# A small helical binder for an Actinomycetota anti-sigma factor

We start with a 67-residue minibinder that lays its second and third helices across a largely helical face of its target, an anti-sigma factor from Actinomycetota. Every structure and binding effect here is a model prediction, and none is an experimental finding.

The target, possibly one domain of the full protein: MIGDGEQVRLVMPATPELLRVARLTAAGLASRLGFSFDEVEDVKIAVDELCFALVGTKGREGTLTLVYQLQADSLVIEGTGGFPGQDVRATTGELSTLILSAVVDSHEVTDGDGTVRFKLTKRRSPRP

The starting binder: QDIDYSKFSPKELLALLAYFRKKENYSEDDVKNVIKIKKALFKKFDYGPGPDEEYAALHAYYEELKQ

At one end, binder Tyr26, Val31 and Val34 cover a hydrophobic patch formed by target Leu95, Leu98 and Ile99. In the middle, binder Lys38 pairs with target Asp48 and Glu49, while binder Phe42 rests on target Ile45. Further along, binder Asp46 pairs with target Arg23 and Lys44, and the third helix runs back past target Glu17 and Phe52. All mutations are in the binder, and each design is compared with the best so far, the parent sequence.

Design 1. We begin with tryptophan in place of Tyr26, alanine in place of Lys39, valine in place of Ala56 and glutamine in place of Ala60. What they do to predicted binding is improve it, and this becomes the parent sequence. The larger ring at loop position 26 still covers target Glu94, Leu95 and Leu98, and Gln60 on the third helix settles against target Thr57 and Lys58. Added surface may outweigh the lost salt bridge from position 39 to target Asp42, though no mutation can be singled out.

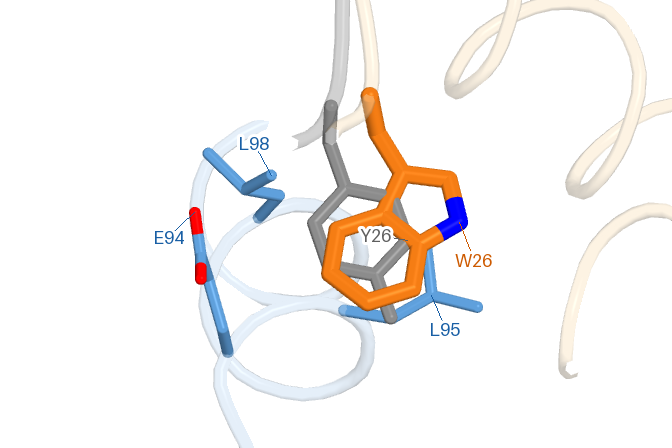
Tryptophan in place of Tyr26, with the old side chain gray, the new one orange, and target Glu94, Leu95 and Leu98 blue. Only one of the repeated predictions is pictured each time, with dashes for its possible hydrogen bonds; the discussion ignores those that don't recur across predictions.

Design 2. Now take leucine in place of Ile35, phenylalanine in place of Ala39, tyrosine in place of Phe45 and lysine in place of Glu63. This variant is predicted to bind far less avidly than the parent sequence. It has no reliable placement on the target. Binder Ile35 had fitted against target Ile45 and Val103, so reshaping it with a bulky ring one turn away may spoil that fit.

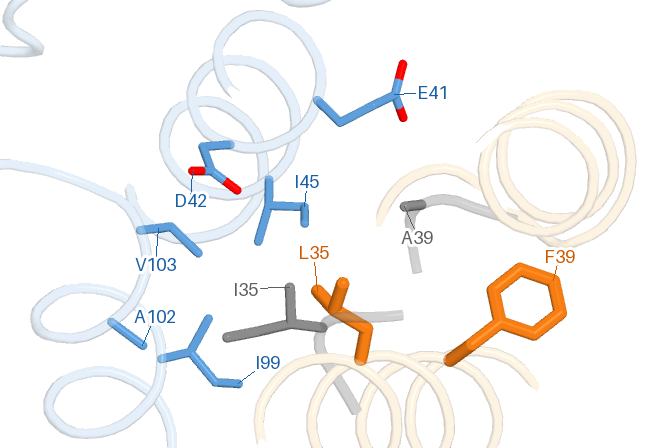
Leucine in place of Ile35 and phenylalanine in place of Ala39, near target Glu41, Asp42, Ile45 and Val103.

Design 3. For alanine in place of Val31, leucine in place of Ile35, arginine in place of Phe42 and alanine in place of Glu63, the computed call is strongly unfavorable. No trustworthy complex emerges. The second helix's hydrophobic face, which had met target Ile45, Leu98, Ile99 and Val103, is trimmed, reshaped and given a charge, plausibly undoing its packing.

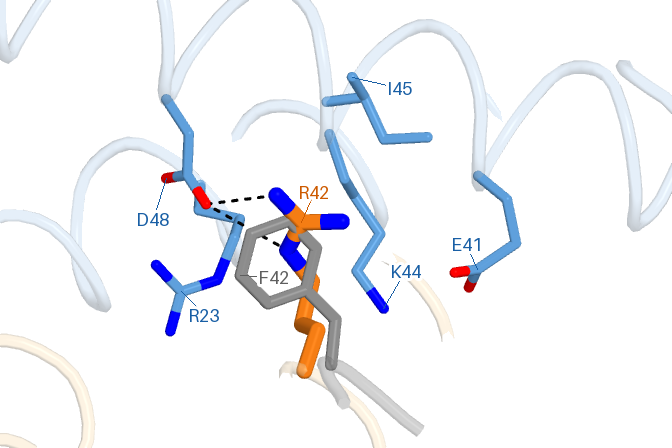
Arginine in place of Phe42, near target Arg23, Lys44, Ile45 and Asp48.

Design 4. When isoleucine in place of Phe42 is modeled alone, the complex is essentially unaffected, and the parent sequence stays. Isoleucine touches target Arg23, Lys44, Ile45 and Asp48 just as the ring did, which suggests that this position does not need to be aromatic.

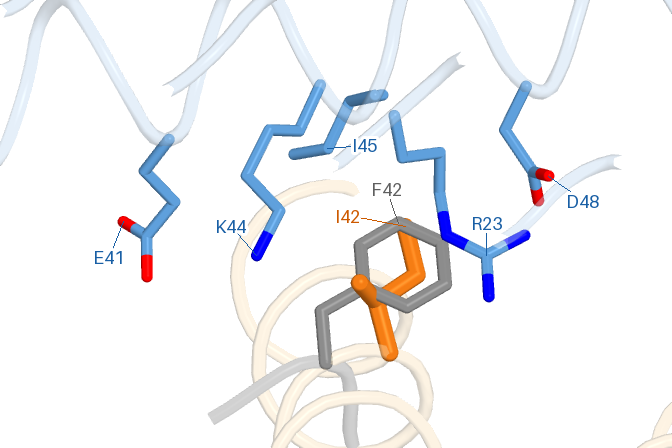
Isoleucine in place of Phe42, near target Arg23, Lys44, Ile45 and Asp48.

Design 5. With alanine in place of Val31, methionine in place of Ala39 and phenylalanine in place of Tyr47, predicted affinity decreases. Position 47 keeps its contact with target Leu24 but, lacking a hydroxyl, loses its hydrogen bond to target Lys44. Binder Trp26 also slips off target Leu98. These losses may outweigh methionine's new contact with target Ile45.

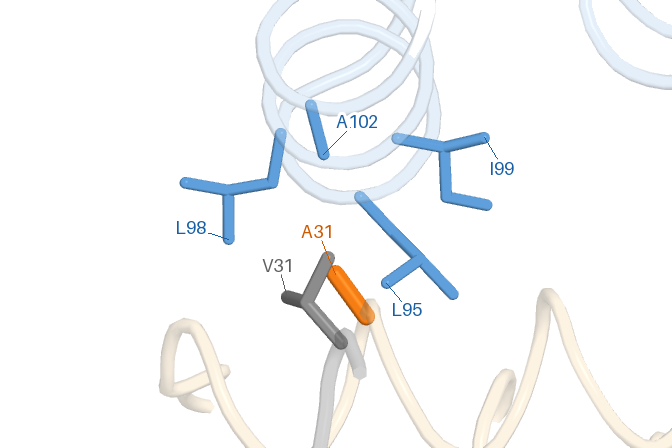
Alanine in place of Val31, near target Leu95, Leu98, Ile99 and Ala102.

Design 6. Next come alanine in place of Lys22, isoleucine in place of Phe42, asparagine in place of Lys43 and isoleucine in place of His59. What they do to predicted binding is essentially nothing, and they are not kept. The asparagine hydrogen-bonds to target Glu41 and Lys44, while position 59 now only grazes target Phe52 and Thr57. Gains and losses may cancel.

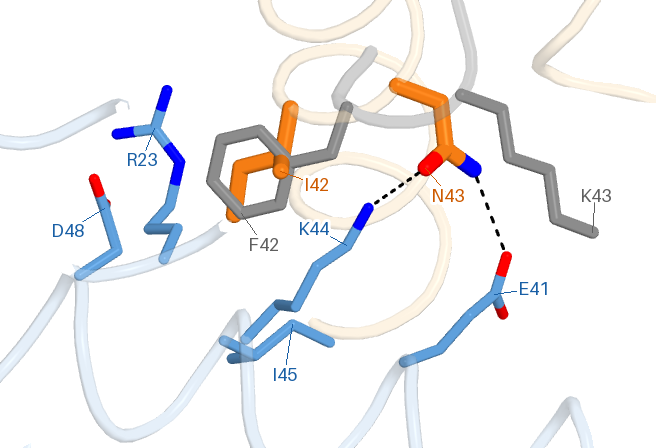
Isoleucine in place of Phe42 and asparagine in place of Lys43, near target Glu41, Lys44, Ile45 and Asp48.

Design 7. Here we have isoleucine in place of Phe42, arginine in place of Glu53 and isoleucine in place of His59. This variant is expected to bind more avidly, and it becomes the parent sequence. Binder Ile59 rests on target Phe52. The arginine only brushes target Glu17, but replacing a negative charge with a positive one near that acid may help. Both isoleucines appeared in the neutral sixth design, which points toward the arginine without isolating it.

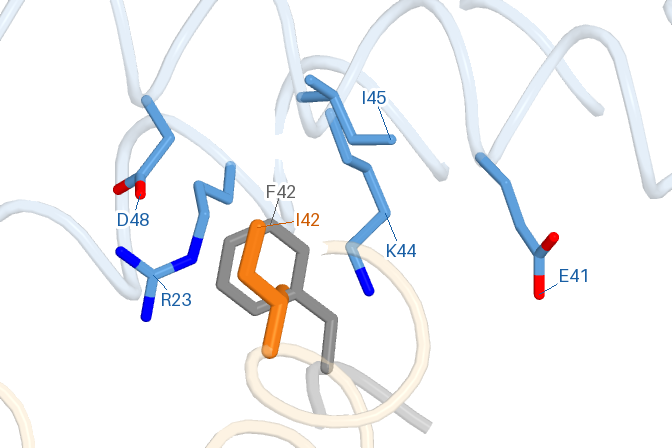
Isoleucine in place of Phe42, with target Arg23, Glu41, Lys44, Ile45 and Asp48.

Design 8. For glutamate in place of Val31, glutamine in place of Ala39, isoleucine in place of Phe45 and phenylalanine in place of Tyr62, the prediction is strongly unfavorable. The binder shifts, and position 31 nearly lets go of target Leu98. A carboxylate is costly to bury against a hydrophobic patch, making the glutamate a reasonable suspect.

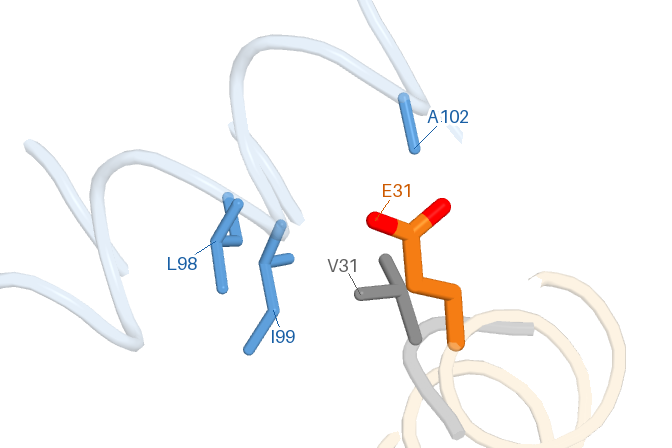
Glutamate in place of Val31, near target Leu98, Ile99 and Ala102.

Design 9. When proline in place of Val31, isoleucine in place of Lys38, isoleucine in place of Tyr47 and glutamate in place of Gln60 are modeled, the complex is greatly destabilized. Its arrangement is too uncertain to read. The isoleucines cannot reproduce the salt bridge to target Glu49 or the hydrogen bond to target Lys44, and proline may distort the second helix.

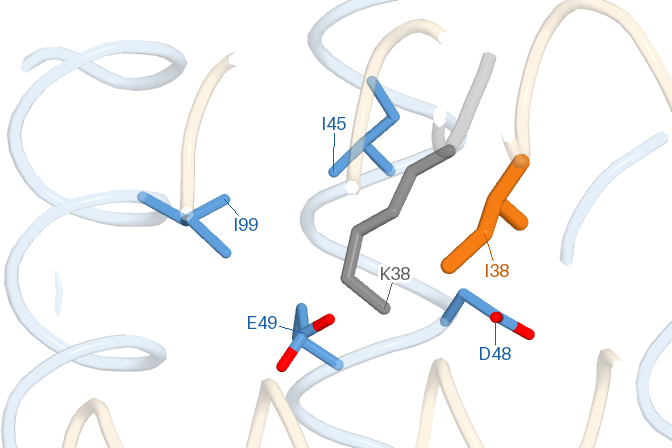
Isoleucine in place of Lys38, overlaid on the parent's pose, near target Ile45, Asp48, Glu49 and Ile99.

Design 10. With isoleucine in place of Arg21, tyrosine in place of Trp26, tryptophan in place of Ile42 and phenylalanine in place of Gln60, predicted affinity falls sharply. The mutated positions keep their contacts, but binder Gly50 loses its backbone hydrogen bond to target Arg20, and binder Lys38 leaves target Ile99. The bulky tryptophan at the center may unsettle the surrounding fit.

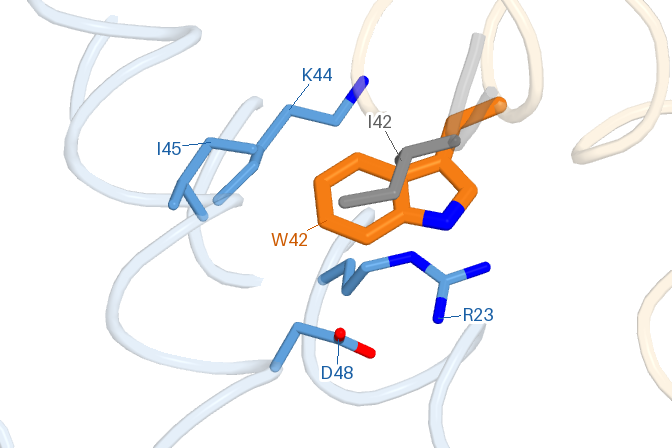
Tryptophan in place of Ile42, near target Arg23, Lys44, Ile45 and Asp48.

Design 11. Consider valine in place of Ile35, valine in place of Phe45 and lysine in place of Tyr62. Their predicted effect is to reduce binding. One carbon shorter, position 35 still reaches target Val103 but no longer target Ile45, and binder Tyr47 loses its hydrogen bond to target Lys44. The lysine's new contacts with target Phe52 and Thr57 apparently do not compensate.

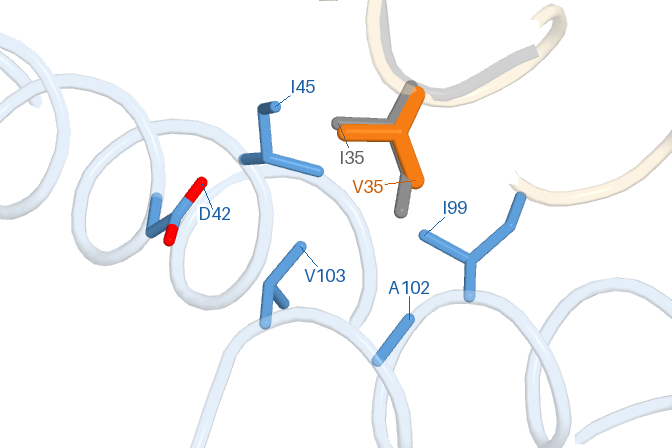
Valine in place of Ile35, near target Ile45, Ile99, Ala102 and Val103.

Design 12. With only tyrosine in place of Phe45, the binder is predicted to bind more avidly, and this becomes the parent sequence. The gain belongs to a single added hydroxyl on the second helix, yet the contacts do not explain it. Either residue hydrogen-bonds to target Arg20 through its backbone.

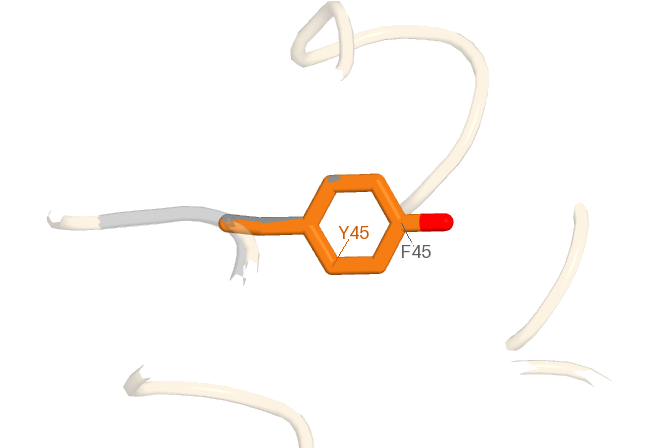
Tyrosine in place of Phe45, with no target residue close enough to draw.

Design 13. For alanine in place of Lys22 on its own, the computed call is unfavorable. Neither residue at this first-helix position steadily touches the target. Elsewhere, packing against target Ile99, Asp48 and Glu17 thins, although new polar contacts form. The effect seems indirect and may depend on context, since the neutral sixth design carried this mutation too.

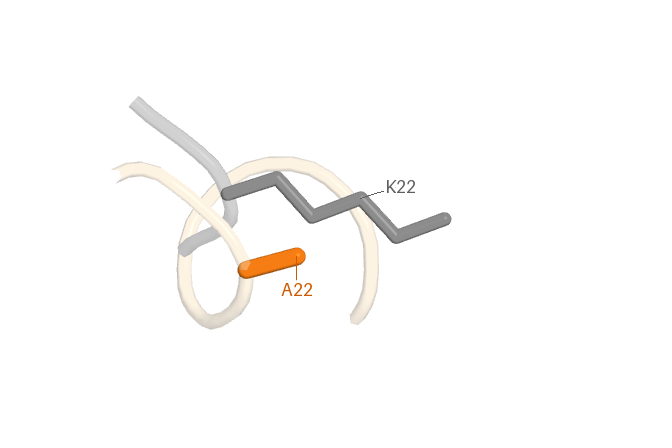
Alanine in place of Lys22, with no target residue close enough to draw.

Design 14. When alanine in place of Val31 and leucine in place of each of Ala39, Ile42 and Asp46 are modeled, the complex is severely destabilized. No dependable binding geometry appears. Binder Asp46 had paired with target Arg23 and Lys44, and leucine offers that basic pair no opposite charge, which is one likely contributor.

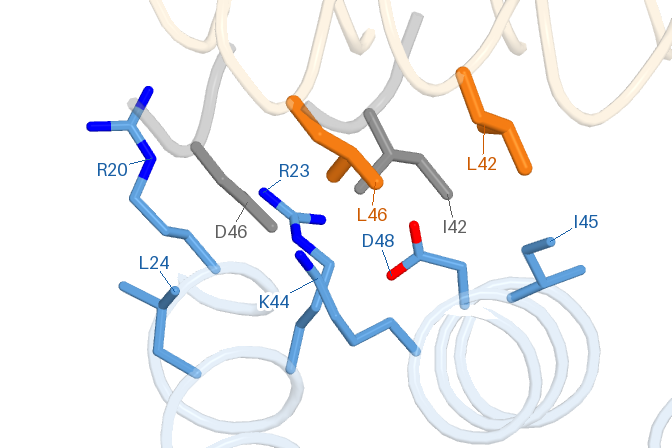
Leucine in place of both Asp46 and Ile42, near target Arg23, Leu24, Lys44, Ile45 and Asp48.

Design 15. With glutamine in place of Arg21, arginine in place of Ala39, glutamate in place of Gly50 and alanine in place of Tyr55, computed affinity drops steeply. The arginine gains salt bridges to target Asp38 and Asp42. However, loop position 50 loses its backbone bond to target Arg20, and position 55 gives up both its hydrogen bond to target Asp48 and its packing against target Phe52. New salt bridges seem a poor trade for these.

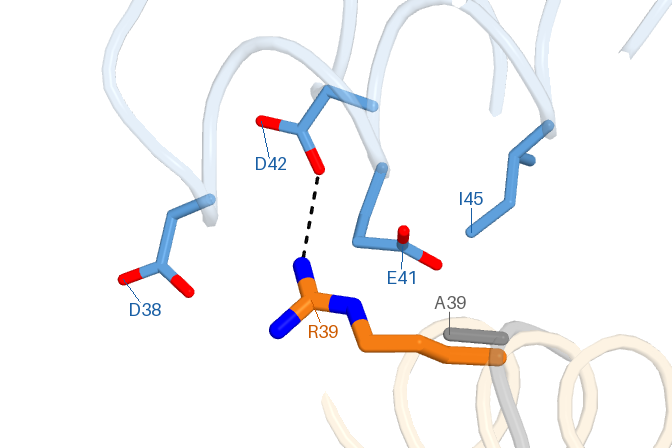
Arginine in place of Ala39, near target Asp38, Glu41, Asp42 and Ile45.

Design 16. Now we have threonine in place of Ser6, tyrosine in place of Phe20 and lysine in place of Glu24. What they do to predicted binding is reduce it greatly. They sit in and around the first helix, and none of the new residues holds a steady target contact. Binder Lys43 loses its salt bridge to target Glu41, but the contacts hardly explain so large an effect.

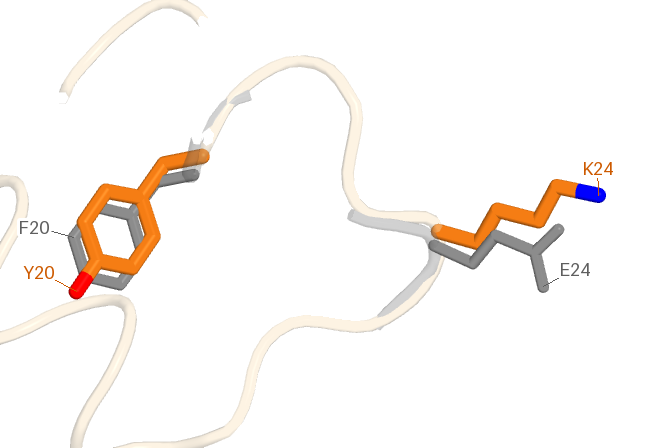
Tyrosine in place of Phe20 and lysine in place of Glu24, with no target residue close enough to draw.

Design 17. Take aspartate in place of Lys38, glutamate in place of both Tyr45 and Asp46, and methionine in place of Ile59. This variant is expected to bind far less avidly. It cannot be placed with confidence, so we reason from the parent sequence. Reversing the charge at position 38 would set an acid against target Glu49, and lengthening position 46 may upset its pairing with target Arg23 and Lys44.

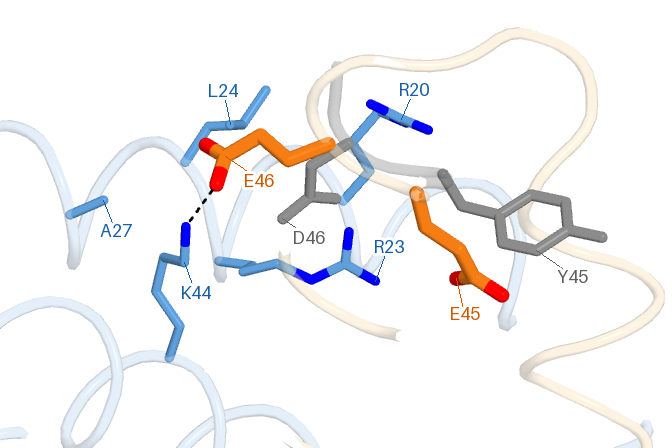
Glutamate in place of both Asp46 and Tyr45, near target Arg20, Arg23, Leu24 and Lys44.

Design 18. For glycine in place of Ala39, arginine in place of Tyr45, glutamine in place of Arg53 and phenylalanine in place of Ile59, the modeled verdict is strongly unfavorable. The new arginine pairs with target Asp48 but also brings its positive charge close to target Arg23. Meanwhile binder Tyr55 loses its hydrogen bond to target Asp48, and binder Asp52 its salt bridge to target Arg20. The arginine may be disrupting an established polar network.

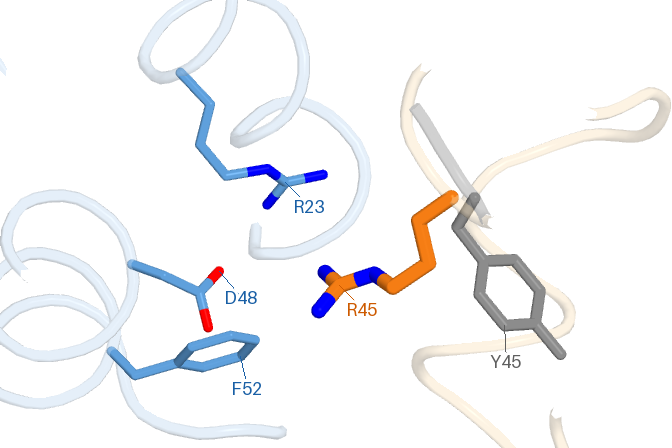
Arginine in place of Tyr45, near target Arg23, Asp48 and Phe52.

Design 19. With isoleucine in place of Val34, glutamate in place of Ala39, proline in place of Asp46 and leucine in place of Tyr62, predicted affinity decreases greatly. Proline forfeits the salt bridges to target Arg23 and Lys44, and it may bend the backbone, since neighboring binder Tyr45 loses its bond to target Arg20. The glutamate also lands near target Asp42, where repulsion is likely.

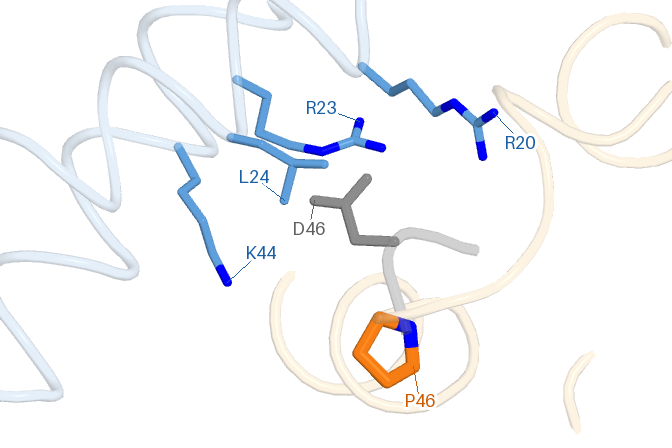
Proline in place of Asp46, near target Arg20, Arg23, Leu24 and Lys44.

The best overall is design 12, which has a confidently modeled interface and is predicted to bind far better than the start. It carries Trp26, Ala39, Val56 and Gln60 from design 1, Ile42, Arg53 and Ile59 from design 7, and its own Tyr45.

Its sequence: QDIDYSKFSPKELLALLAYFRKKENWSEDDVKNVIKIKAALIKKYDYGPGPDREYVALIQYYEELKQ

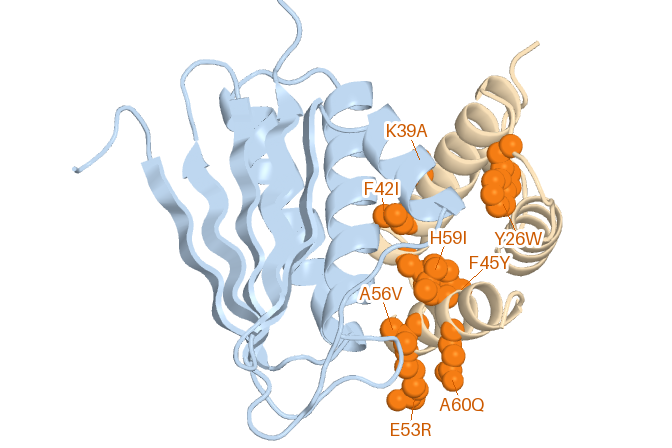
The whole final complex, with the target pale blue, the binder pale orange, and side chains that differ from the start as orange spheres.

So what does this target want? The predictions favor a hydrophobic strip, with binder Trp26, Val31, Val34 and Ile35 over target Leu95, Leu98, Ile99 and Val103, and isoleucine or phenylalanine at binder position 42 against target Ile45. On the third helix, they favor Val56, Ile59 and Gln60 along target Pro16, Phe52 and Thr57, and perhaps a positive charge near target Glu17.

Around that packing, they favor matched polar groups. Binder Lys38 and Lys43 meet target Glu49 and Glu41, binder Asp46 meets target Arg23 and Lys44, and binder Asp52 joins the backbone at positions 45 and 50 in holding target Arg20. Binder Tyr47 and Tyr55 combine ring packing with hydrogen bonds to target Lys44 and Asp48, and tyrosine is preferred to phenylalanine at position 45.

The predictions disfavor designs that shrink or charge the hydrophobic strip, put proline in the second helix, replace binder Lys38, Asp46, Tyr47 or Tyr55, or bring like charges together. Most of those warnings come from combined mutations, so blame for any one remains an inference. They also favor leaving the first helix and its flanking loops alone, since even residues without a steady target contact can matter to predicted binding.